Researcher: The target is an N-acetyltransferase from Bacillota: MEFIHEENRVYIKDEQGELLAEITFPKETDHVCIDHTWVSEKLQGQGIASKLVQEVLKQCKAENLKIRATCSYAKTWFEKHPKEQNWYL

The starting antibody Fv, numbered sequentially along its heavy (H:) and light (L:) chains, is: VH: EVQLVESGGGLVQPKGSLKLSCAASGFTFSDYSMNWVRQAPGKGLEWVARILSKKHSYATYYADSVKDRFTISRDDSQSMLYLQMNNLKTEDTAMYYCVRKNKGTGYYDYENYFEYWGQGTLVTVSA VL: DIQMTQSTSSLSASLGDRVTISCRASQDIDFMLNWYQQKPDGTVKVLIYYADSLHSGVPSRFSGSGSGTDYSLTISNLEQEDIATYFCQQYLSYGWTFGGGTKLEIK

The predicted pose of the binder on its target:
Amino acid sequence: MEFIHEENRVYIKDEQGELLAEITFPKETDHVCIDHTWVSEKLQGQGIASKLVQEVLKQCKAENLKIRATCSYAKTWFEKHPKEQNWYL
Amino acid sequence: EVQLVESGGGLVQPKGSLKLSCAASGFTFSDYSMNWVRQAPGKGLEWVARILSKKHSYATYYADSVKDRFTISRDDSQSMLYLQMNNLKTEDTAMYYCVRKNKGTGYYDYENYFEYWGQGTLVTVSA
Amino acid sequence: DIQMTQSTSSLSASLGDRVTISCRASQDIDFMLNWYQQKPDGTVKVLIYYADSLHSGVPSRFSGSGSGTDYSLTISNLEQEDIATYFCQQYLSYGWTFGGGTKLEIK
């Protein structure tokens, strides 16, 4: 299963081009904001939402950008991963 | 009130076939993915099969232990879930539960649990 | 498949006790763990999802904790109605495997 990366979006499509999962993280002045995380029921129980946040984190670390979130999944994710808190606003 | 009532269990010989049914009521059946979970006597629980709603084209998923032998299906007009079991083995002996997964809230990895369970129907595979 | 191990298959405790039931995954499951209660009559209910989130209507004496590969269910102030078998379940990976269960009995 392959993540497709755009500047402020990471997503997955199936072989028919149907969207299966996505995360969006618009850039604000000196950070990004994760504002949407979605995983299709077809991918349930495969850890995809967590992997999406990790992909954003990888990209932000490479660009030296901090992360905030309005999406409740992403907020909960950072609460449960304290070793990544220095990247989270 | 949510109700799930299984039927069709019984005694069957190895290599035989059996079809289980589950009558659902008290909720909009067509909105939910549905599952079968089994429990061998004196053992733990094992997920068997899942069928998604019409929105997801009734996609089906199977445990490796039953793949190619079992077929899950549903009839939304009658609010019925089915499990066709072919080429049965003694290790398929179990109580079979009809199970409704929680309705997704957009956080499928966050909330993915078996919310409502029927009382079960017993399948015994014995020579 | 991710294997889930509940090393204690049977546990006895007194009313009012604090009881902890352990569950270990064969790999890091990133909090994607549920706890279920199976009563002696066979009735099954979900208690905890996402390692530590209490399902609606479940008494607050139940709590979940843990991370990585090691998780626990705690029952404070044990009551007679808590006699049951408790199962953990991972949902990180396809297969959604359950632990073998821990049967809780009152002394």

Modeller: Every structure and outcome here is a computed view of the interface, not a lab measurement.

Researcher: Does the variant with H:tyrosine 110 to tryptophan and L:tyrosine 91 to histidine hold the target more tightly?

Modeller: Seemingly not; its predicted grip stays similar, so neither swap is kept. The larger ring at H:110 reaches beyond target Tyr73 to Ser72 and Thr76, while L:91 still only grazes target Gly45 and Gln46.

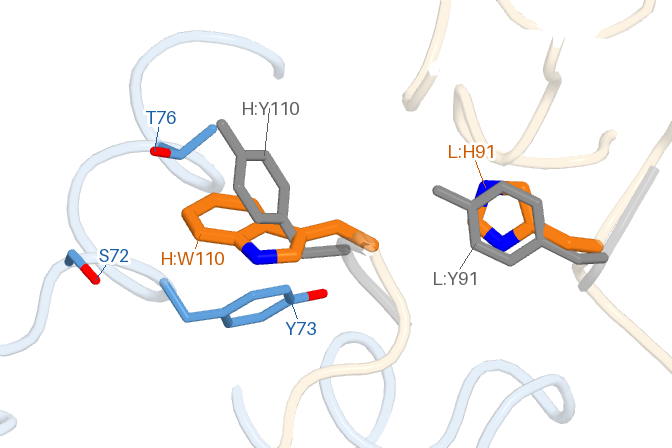
H:tyrosine 110 to tryptophan and L:tyrosine 91 to histidine, with old side chains gray, new ones orange, and target Ser72, Tyr73 and Thr76 blue. Throughout, dashed lines are the polar contacts of just the one model drawn; a bond that most other predictions lack is treated as absent in the text.

Researcher: Is L:leucine 92 to asparagine predicted to strengthen or weaken binding?

Modeller: Predicted to strengthen it greatly, and this becomes the working design. Both residues hydrogen-bond from the CDR-L3 backbone to that of target Gly47. A small polar side chain may suit this glycine-rich target loop, though the contacts don't explain so large a gain.

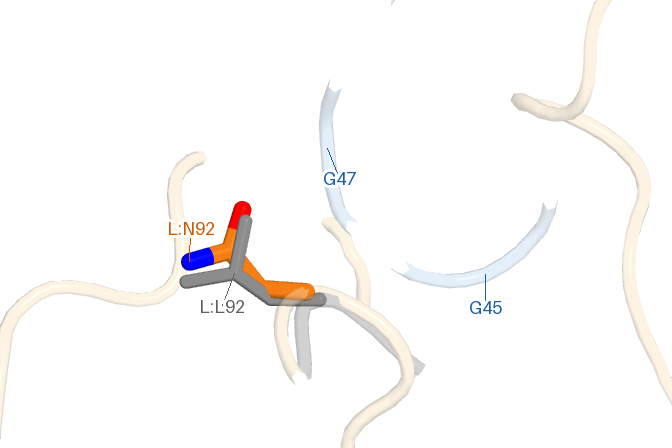
L:leucine 92 to asparagine, with target Gly45 and Gly47.

Researcher: What is the expected affinity change for L:tyrosine 91 to tryptophan?

Modeller: A large predicted decrease. Tryptophan presses against target Gly45, which tyrosine only brushed, and L:Asn92 loses its backbone bond to Gly47. The extra bulk may displace the neighbouring backbone.

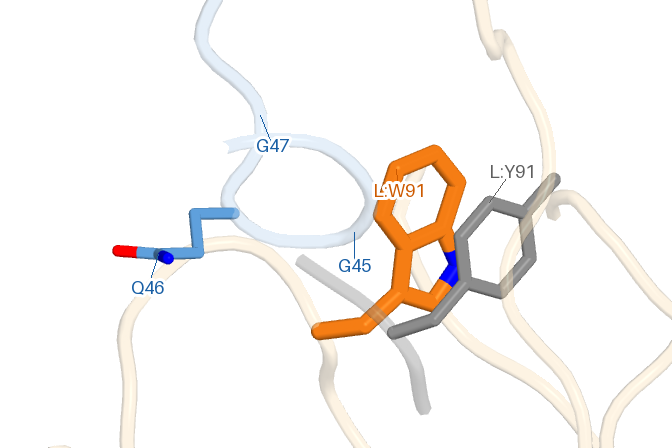
L:tyrosine 91 to tryptophan, with target Gly45, Gln46 and Gly47.

Researcher: Does L:asparagine 92 to valine, with L:tryptophan 96 to tyrosine, weaken the interaction?

Modeller: Yes, the modelled interaction weakens sharply. The backbone bond from L:92 shifts from target Gly47 to Gln46. L:Trp96 lay against target Gly45 and bonded to its backbone, whereas tyrosine finds no lasting contact. Either swap could be responsible.

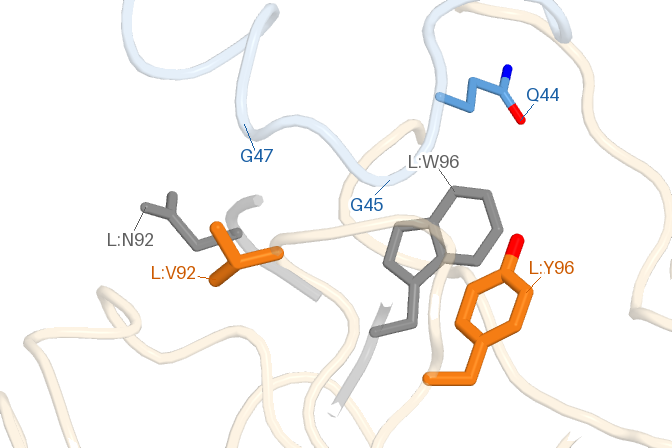
L:asparagine 92 to valine and L:tryptophan 96 to tyrosine, with target Gln44, Gly45 and Gly47.

Researcher: Is the variant with L:phenylalanine 31 to arginine and L:tyrosine 50 to valine going to bind worse?

Modeller: Yes, far worse in the prediction. Both rings rested against target Lys80. Arginine now brings positive charge near that lysine and loses target His81, while valine makes no stable contact. Repulsion and lost aromatic packing may both contribute.

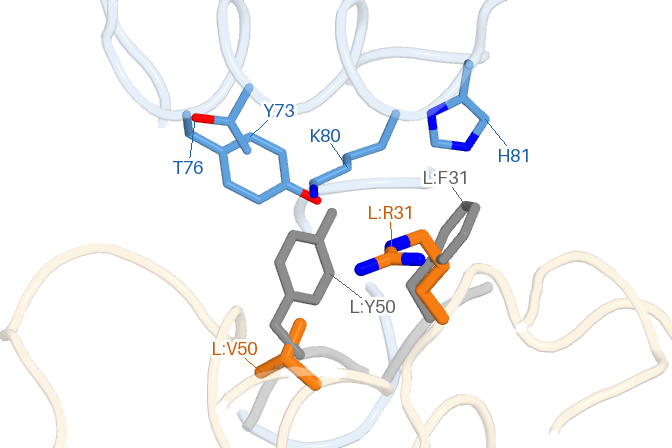
L:phenylalanine 31 to arginine and L:tyrosine 50 to valine, with target Tyr73, Thr76, Lys80 and His81.

Researcher: Does H:aspartate 109 to glutamine give a tighter hold?

Modeller: Seemingly not; the predicted grip loosens. In CDR-H3, aspartate lay against target Gln44 and bonded to the Gly45 backbone. Glutamine merely skims Gln44, and H:Tyr108 loses target Ser72 and Tyr73. The longer side chain may fit this loop poorly.

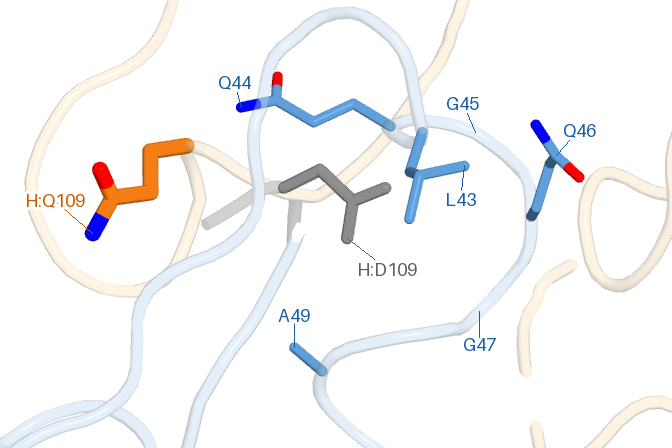
H:aspartate 109 to glutamine, with target Leu43 through Gly47 and Ala49.

Researcher: Would H:histidine 56 to aspartate, with L:tyrosine 91 to histidine, strengthen or weaken binding?

Modeller: Neither; predicted binding stays about the same, and the working design stands. In CDR-H2, a hydrogen bond to target Glu41 gives way to neighbouring negative charges, while L:91 remains peripheral. New bonds elsewhere, to the backbone of target Gly45 and Ala49, may compensate.

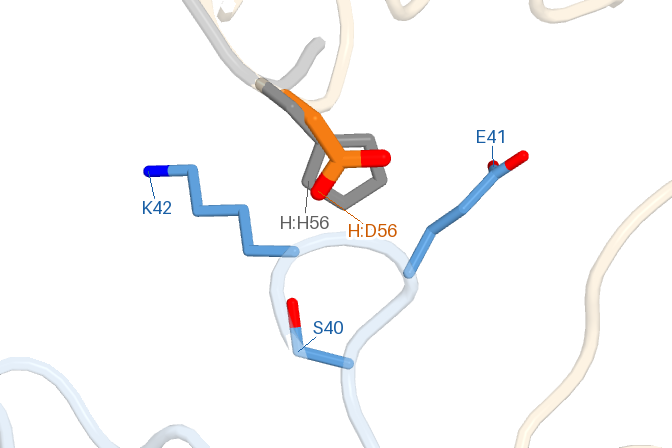
H:histidine 56 to aspartate, with target Ser40, Glu41 and Lys42.

Researcher: What affinity change is expected from H:arginine 50 to glutamate plus H:lysine 101 to arginine?

Modeller: A predicted decrease. Both new residues hydrogen-bond to target Gln44, but the glutamate sits near target Glu41, which loses its bond to H:His56. Repulsion is plausible, although the swaps aren't separated.

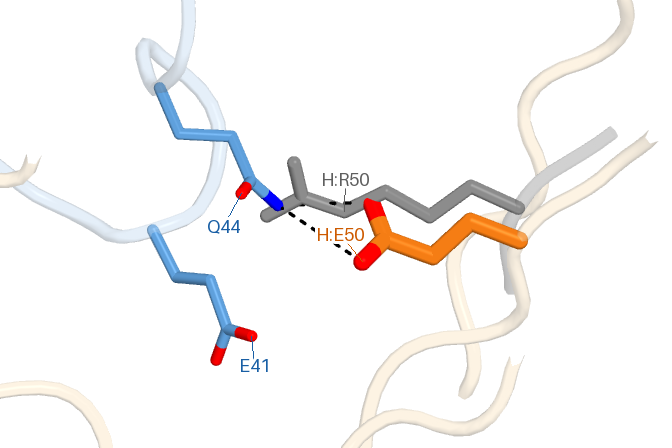
H:arginine 50 to glutamate, with target Glu41 and Gln44.

Researcher: Does H:glycine 104 to tyrosine, with L:methionine 32 to aspartate, weaken the interaction?

Modeller: No, the computed interaction tightens, and both swaps join the working design. Where glycine had no lasting contact, tyrosine hydrogen-bonds to target Trp38 and the Val39 backbone, and covers Ser40, Glu41 and Gln44. L:Asp32 only grazes target Gly47, where methionine rested. The ring may fill unused space, but the gain belongs to the pair.

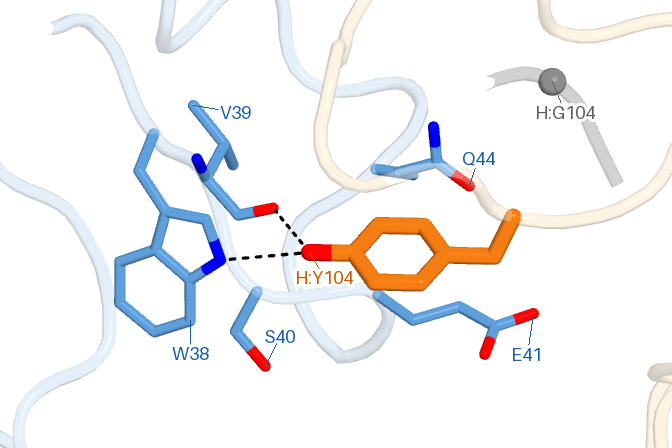
H:glycine 104 to tyrosine, the old binder overlaid on the new pose, with target Trp38 through Glu41 and Gln44.

Researcher: Is the H:serine 33 to histidine variant going to bind worse?

Modeller: Yes, it is predicted to. Histidine keeps this CDR-H1 position's hydrogen bond to target Glu41 and adds packing, but H:Leu52 loses Glu41 and H:Lys101 loses its bond to target Gln44. The ring probably crowds a site that serine fits.

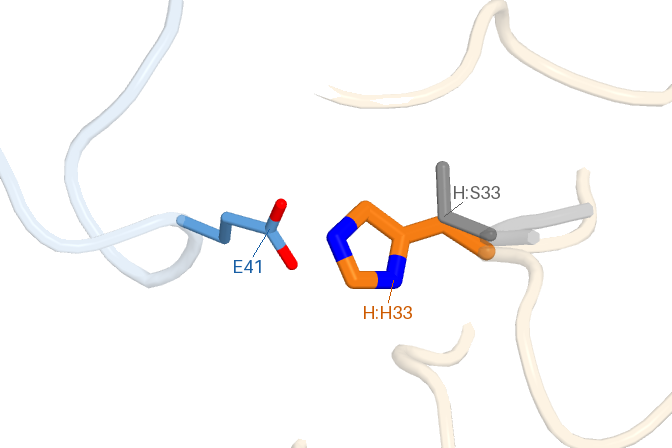
H:serine 33 to histidine, with target Glu41.

Researcher: Does the L:aspartate 30 to leucine variant hold on more tightly?

Modeller: Seemingly not; its modelled grip loosens. This CDR-L1 aspartate hydrogen-bonds to target Ser50 and His81. Leucine's nonpolar side chain cannot, which likely explains the loss.

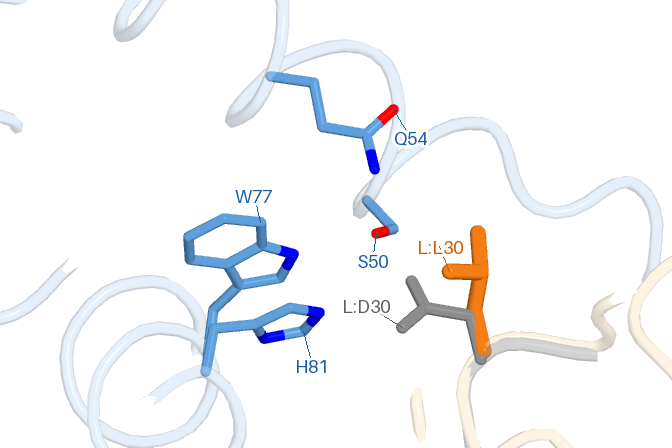
L:aspartate 30 to leucine, with target Ser50, Gln54, Trp77 and His81.

Researcher: Is L:aspartate 32 to tyrosine predicted to strengthen or weaken binding?

Modeller: Neither; predicted binding is similar, so aspartate stays. Tyrosine settles against target Gly47 and Ser50 and bonds to Tyr73 and the Ser50 backbone. H:Lys101 loses its bond to target Gln44, perhaps offsetting those additions.

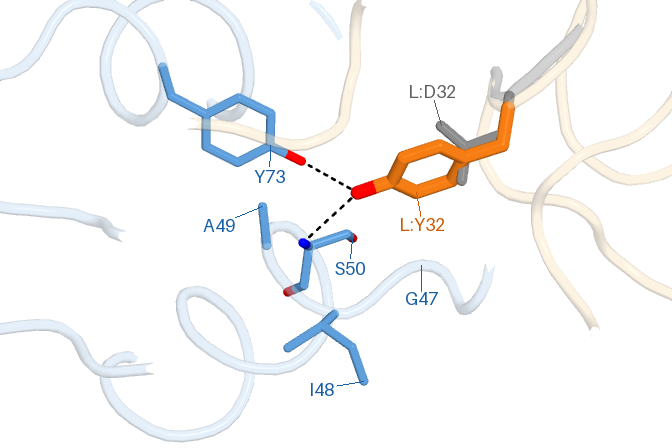
L:aspartate 32 to tyrosine, with target Gly47 through Ser50 and Tyr73.

Researcher: What is the expected affinity change for L:tyrosine 91 to serine?

Modeller: None to speak of is predicted, and the swap is dropped. Either residue just brushes target Gly45 and Gln46, suggesting the ring contributes little.

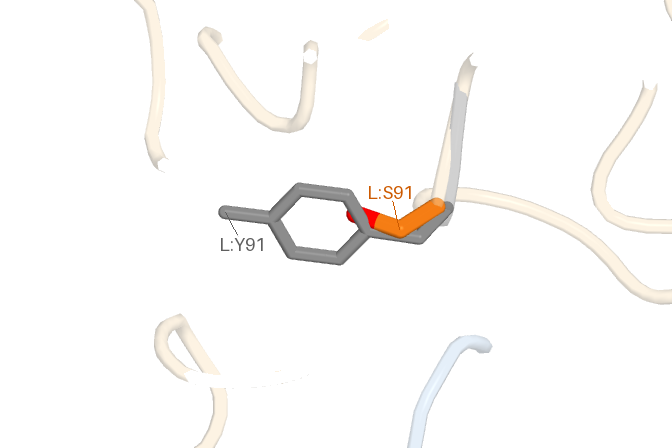
L:tyrosine 91 to serine, with no target residue close enough to draw.

Researcher: Does H:aspartate 109 to alanine weaken the interaction?

Modeller: No, the predicted interaction tightens, and alanine enters the working design. It gives up aspartate's bonds to the backbone of target Ile48 and Ala49 and rests against Tyr73, while H:Thr105 and H:Tyr107 gain contacts with target Trp38. Taken with the glutamine result, this suggests a small side chain lets CDR-H3 settle better.

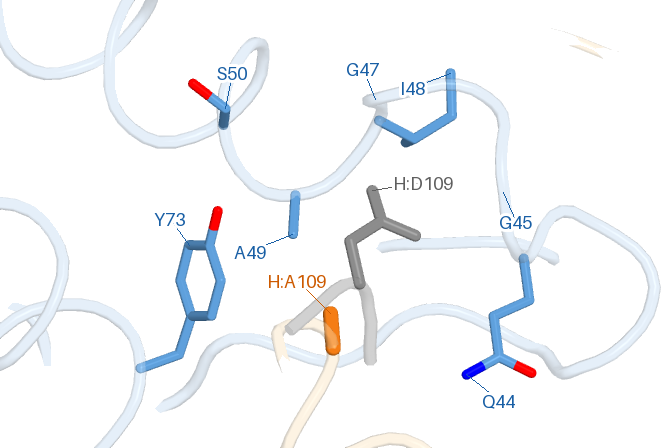
H:aspartate 109 to alanine, with target residues including Ile48, Ala49 and Tyr73.

Researcher: Is the L:tyrosine 91 to isoleucine variant going to bind worse?

Modeller: No, about equally in the prediction, so tyrosine stays. Isoleucine also hardly reaches target Gly45 and Gln46. This position seems to accept polar and nonpolar residues smaller than tryptophan.

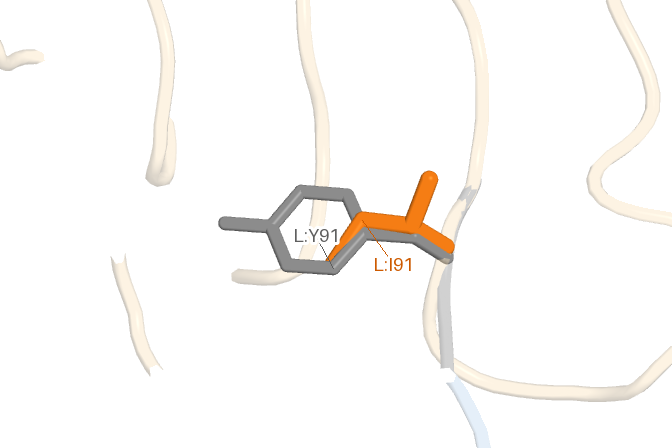
L:tyrosine 91 to isoleucine, with no target residue near enough to show.

Researcher: Does L:tyrosine 94 to arginine tighten the hold?

Modeller: Seemingly not; the computed grip stays similar, and the swap isn't kept. Both residues only skim target Gly45, so the new charge apparently finds no partner.

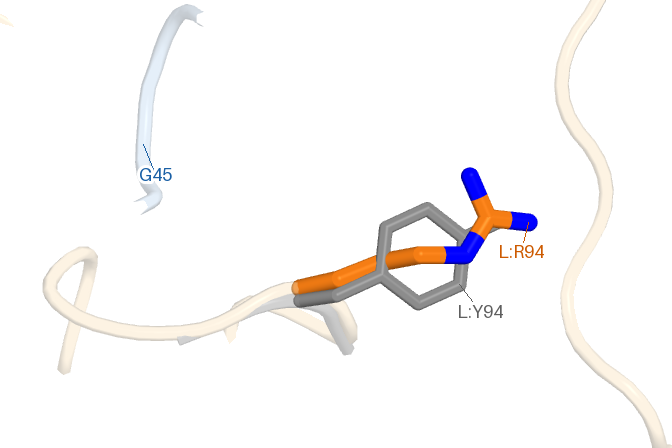
L:tyrosine 94 to arginine, with target Gly45.

Researcher: Would H:tyrosine 104 to isoleucine strengthen or weaken binding?

Modeller: It is predicted to weaken it. Isoleucine retains contact with target Gln44 but loses Val39 and Glu41, and neighbouring backbone bonds to target Trp38 and Val39 disappear. This lone swap suggests that tyrosine's reach and hydroxyl matter.

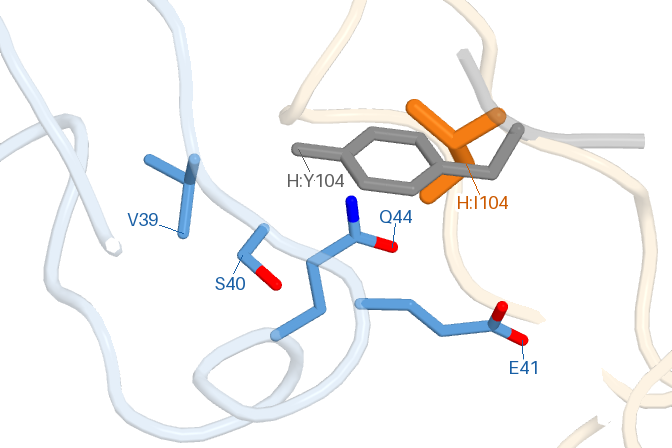
H:tyrosine 104 to isoleucine, with target Val39, Ser40, Glu41 and Gln44.

Researcher: Does H:glutamate 111 to leucine, with L:asparagine 92 to tyrosine, weaken the interaction?

Modeller: Yes, the modelled interaction weakens greatly. The positions keep their backbone bonds to target Gln44 and Gly47 respectively, and tyrosine adds packing against Gly47 and Lys51. However, H:Thr105 and H:Gly106 lose their bonds to target Trp38 and Val39. CDR-H3 may shift, but neither swap can be singled out.

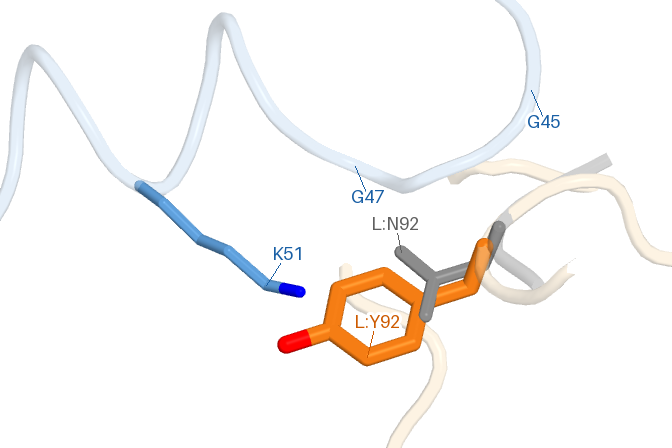
L:asparagine 92 to tyrosine, with target Gly45, Gly47 and Lys51.

Researcher: Which design comes out best overall?

Modeller: The one carrying L:leucine 92 to asparagine, H:glycine 104 to tyrosine, L:methionine 32 to aspartate and H:aspartate 109 to alanine. It is predicted to bind far better than the start, with a confidently modelled interface.

Its sequence is: VH: EVQLVESGGGLVQPKGSLKLSCAASGFTFSDYSMNWVRQAPGKGLEWVARILSKKHSYATYYADSVKDRFTISRDDSQSMLYLQMNNLKTEDTAMYYCVRKNKYTGYYAYENYFEYWGQGTLVTVSA VL: DIQMTQSTSSLSASLGDRVTISCRASQDIDFDLNWYQQKPDGTVKVLIYYADSLHSGVPSRFSGSGSGTDYSLTISNLEQEDIATYFCQQYNSYGWTFGGGTKLEIK

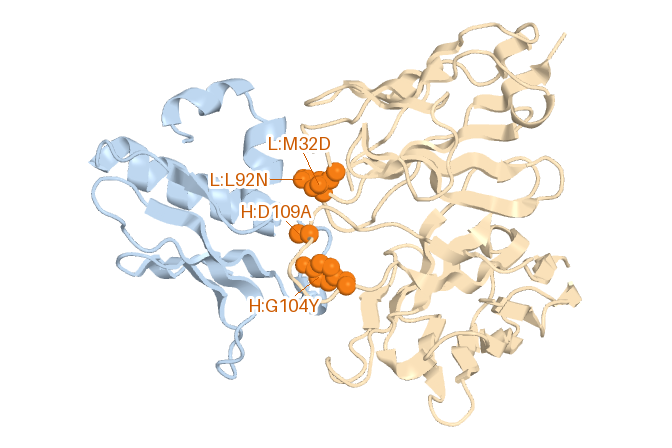
The final complex, with the target pale blue, the binder pale orange and side chains that differ from the start as orange spheres.

Researcher: What does this target want from a binder?

Modeller: Along target Trp38 to Gln44, the predictions favor a long, hydrogen-bonding aromatic at H:104, backbone bonds from H:105 and H:106, and small, polar H:Ser33 beside Glu41. Against target Tyr73, they prefer compact alanine at H:109.

At the target's Gly45 to Gly47 loop, they favor asparagine at L:92, and at target Ser50 and His81, a hydrogen-bonding aspartate at L:30. They also support keeping L:Trp96 on target Gly45 and the rings of L:Phe31 and L:Tyr50 around Lys80, though that evidence comes from paired swaps.

They disfavor extra bulk at H:33 and H:109, tryptophan at L:91 and, less certainly, hydrophobic residues at L:92, positive charge at L:31 and negative charge at H:50. Added contact alone is a poor guide: the predictions tend to favor side chains that fit while leaving their neighbours well placed.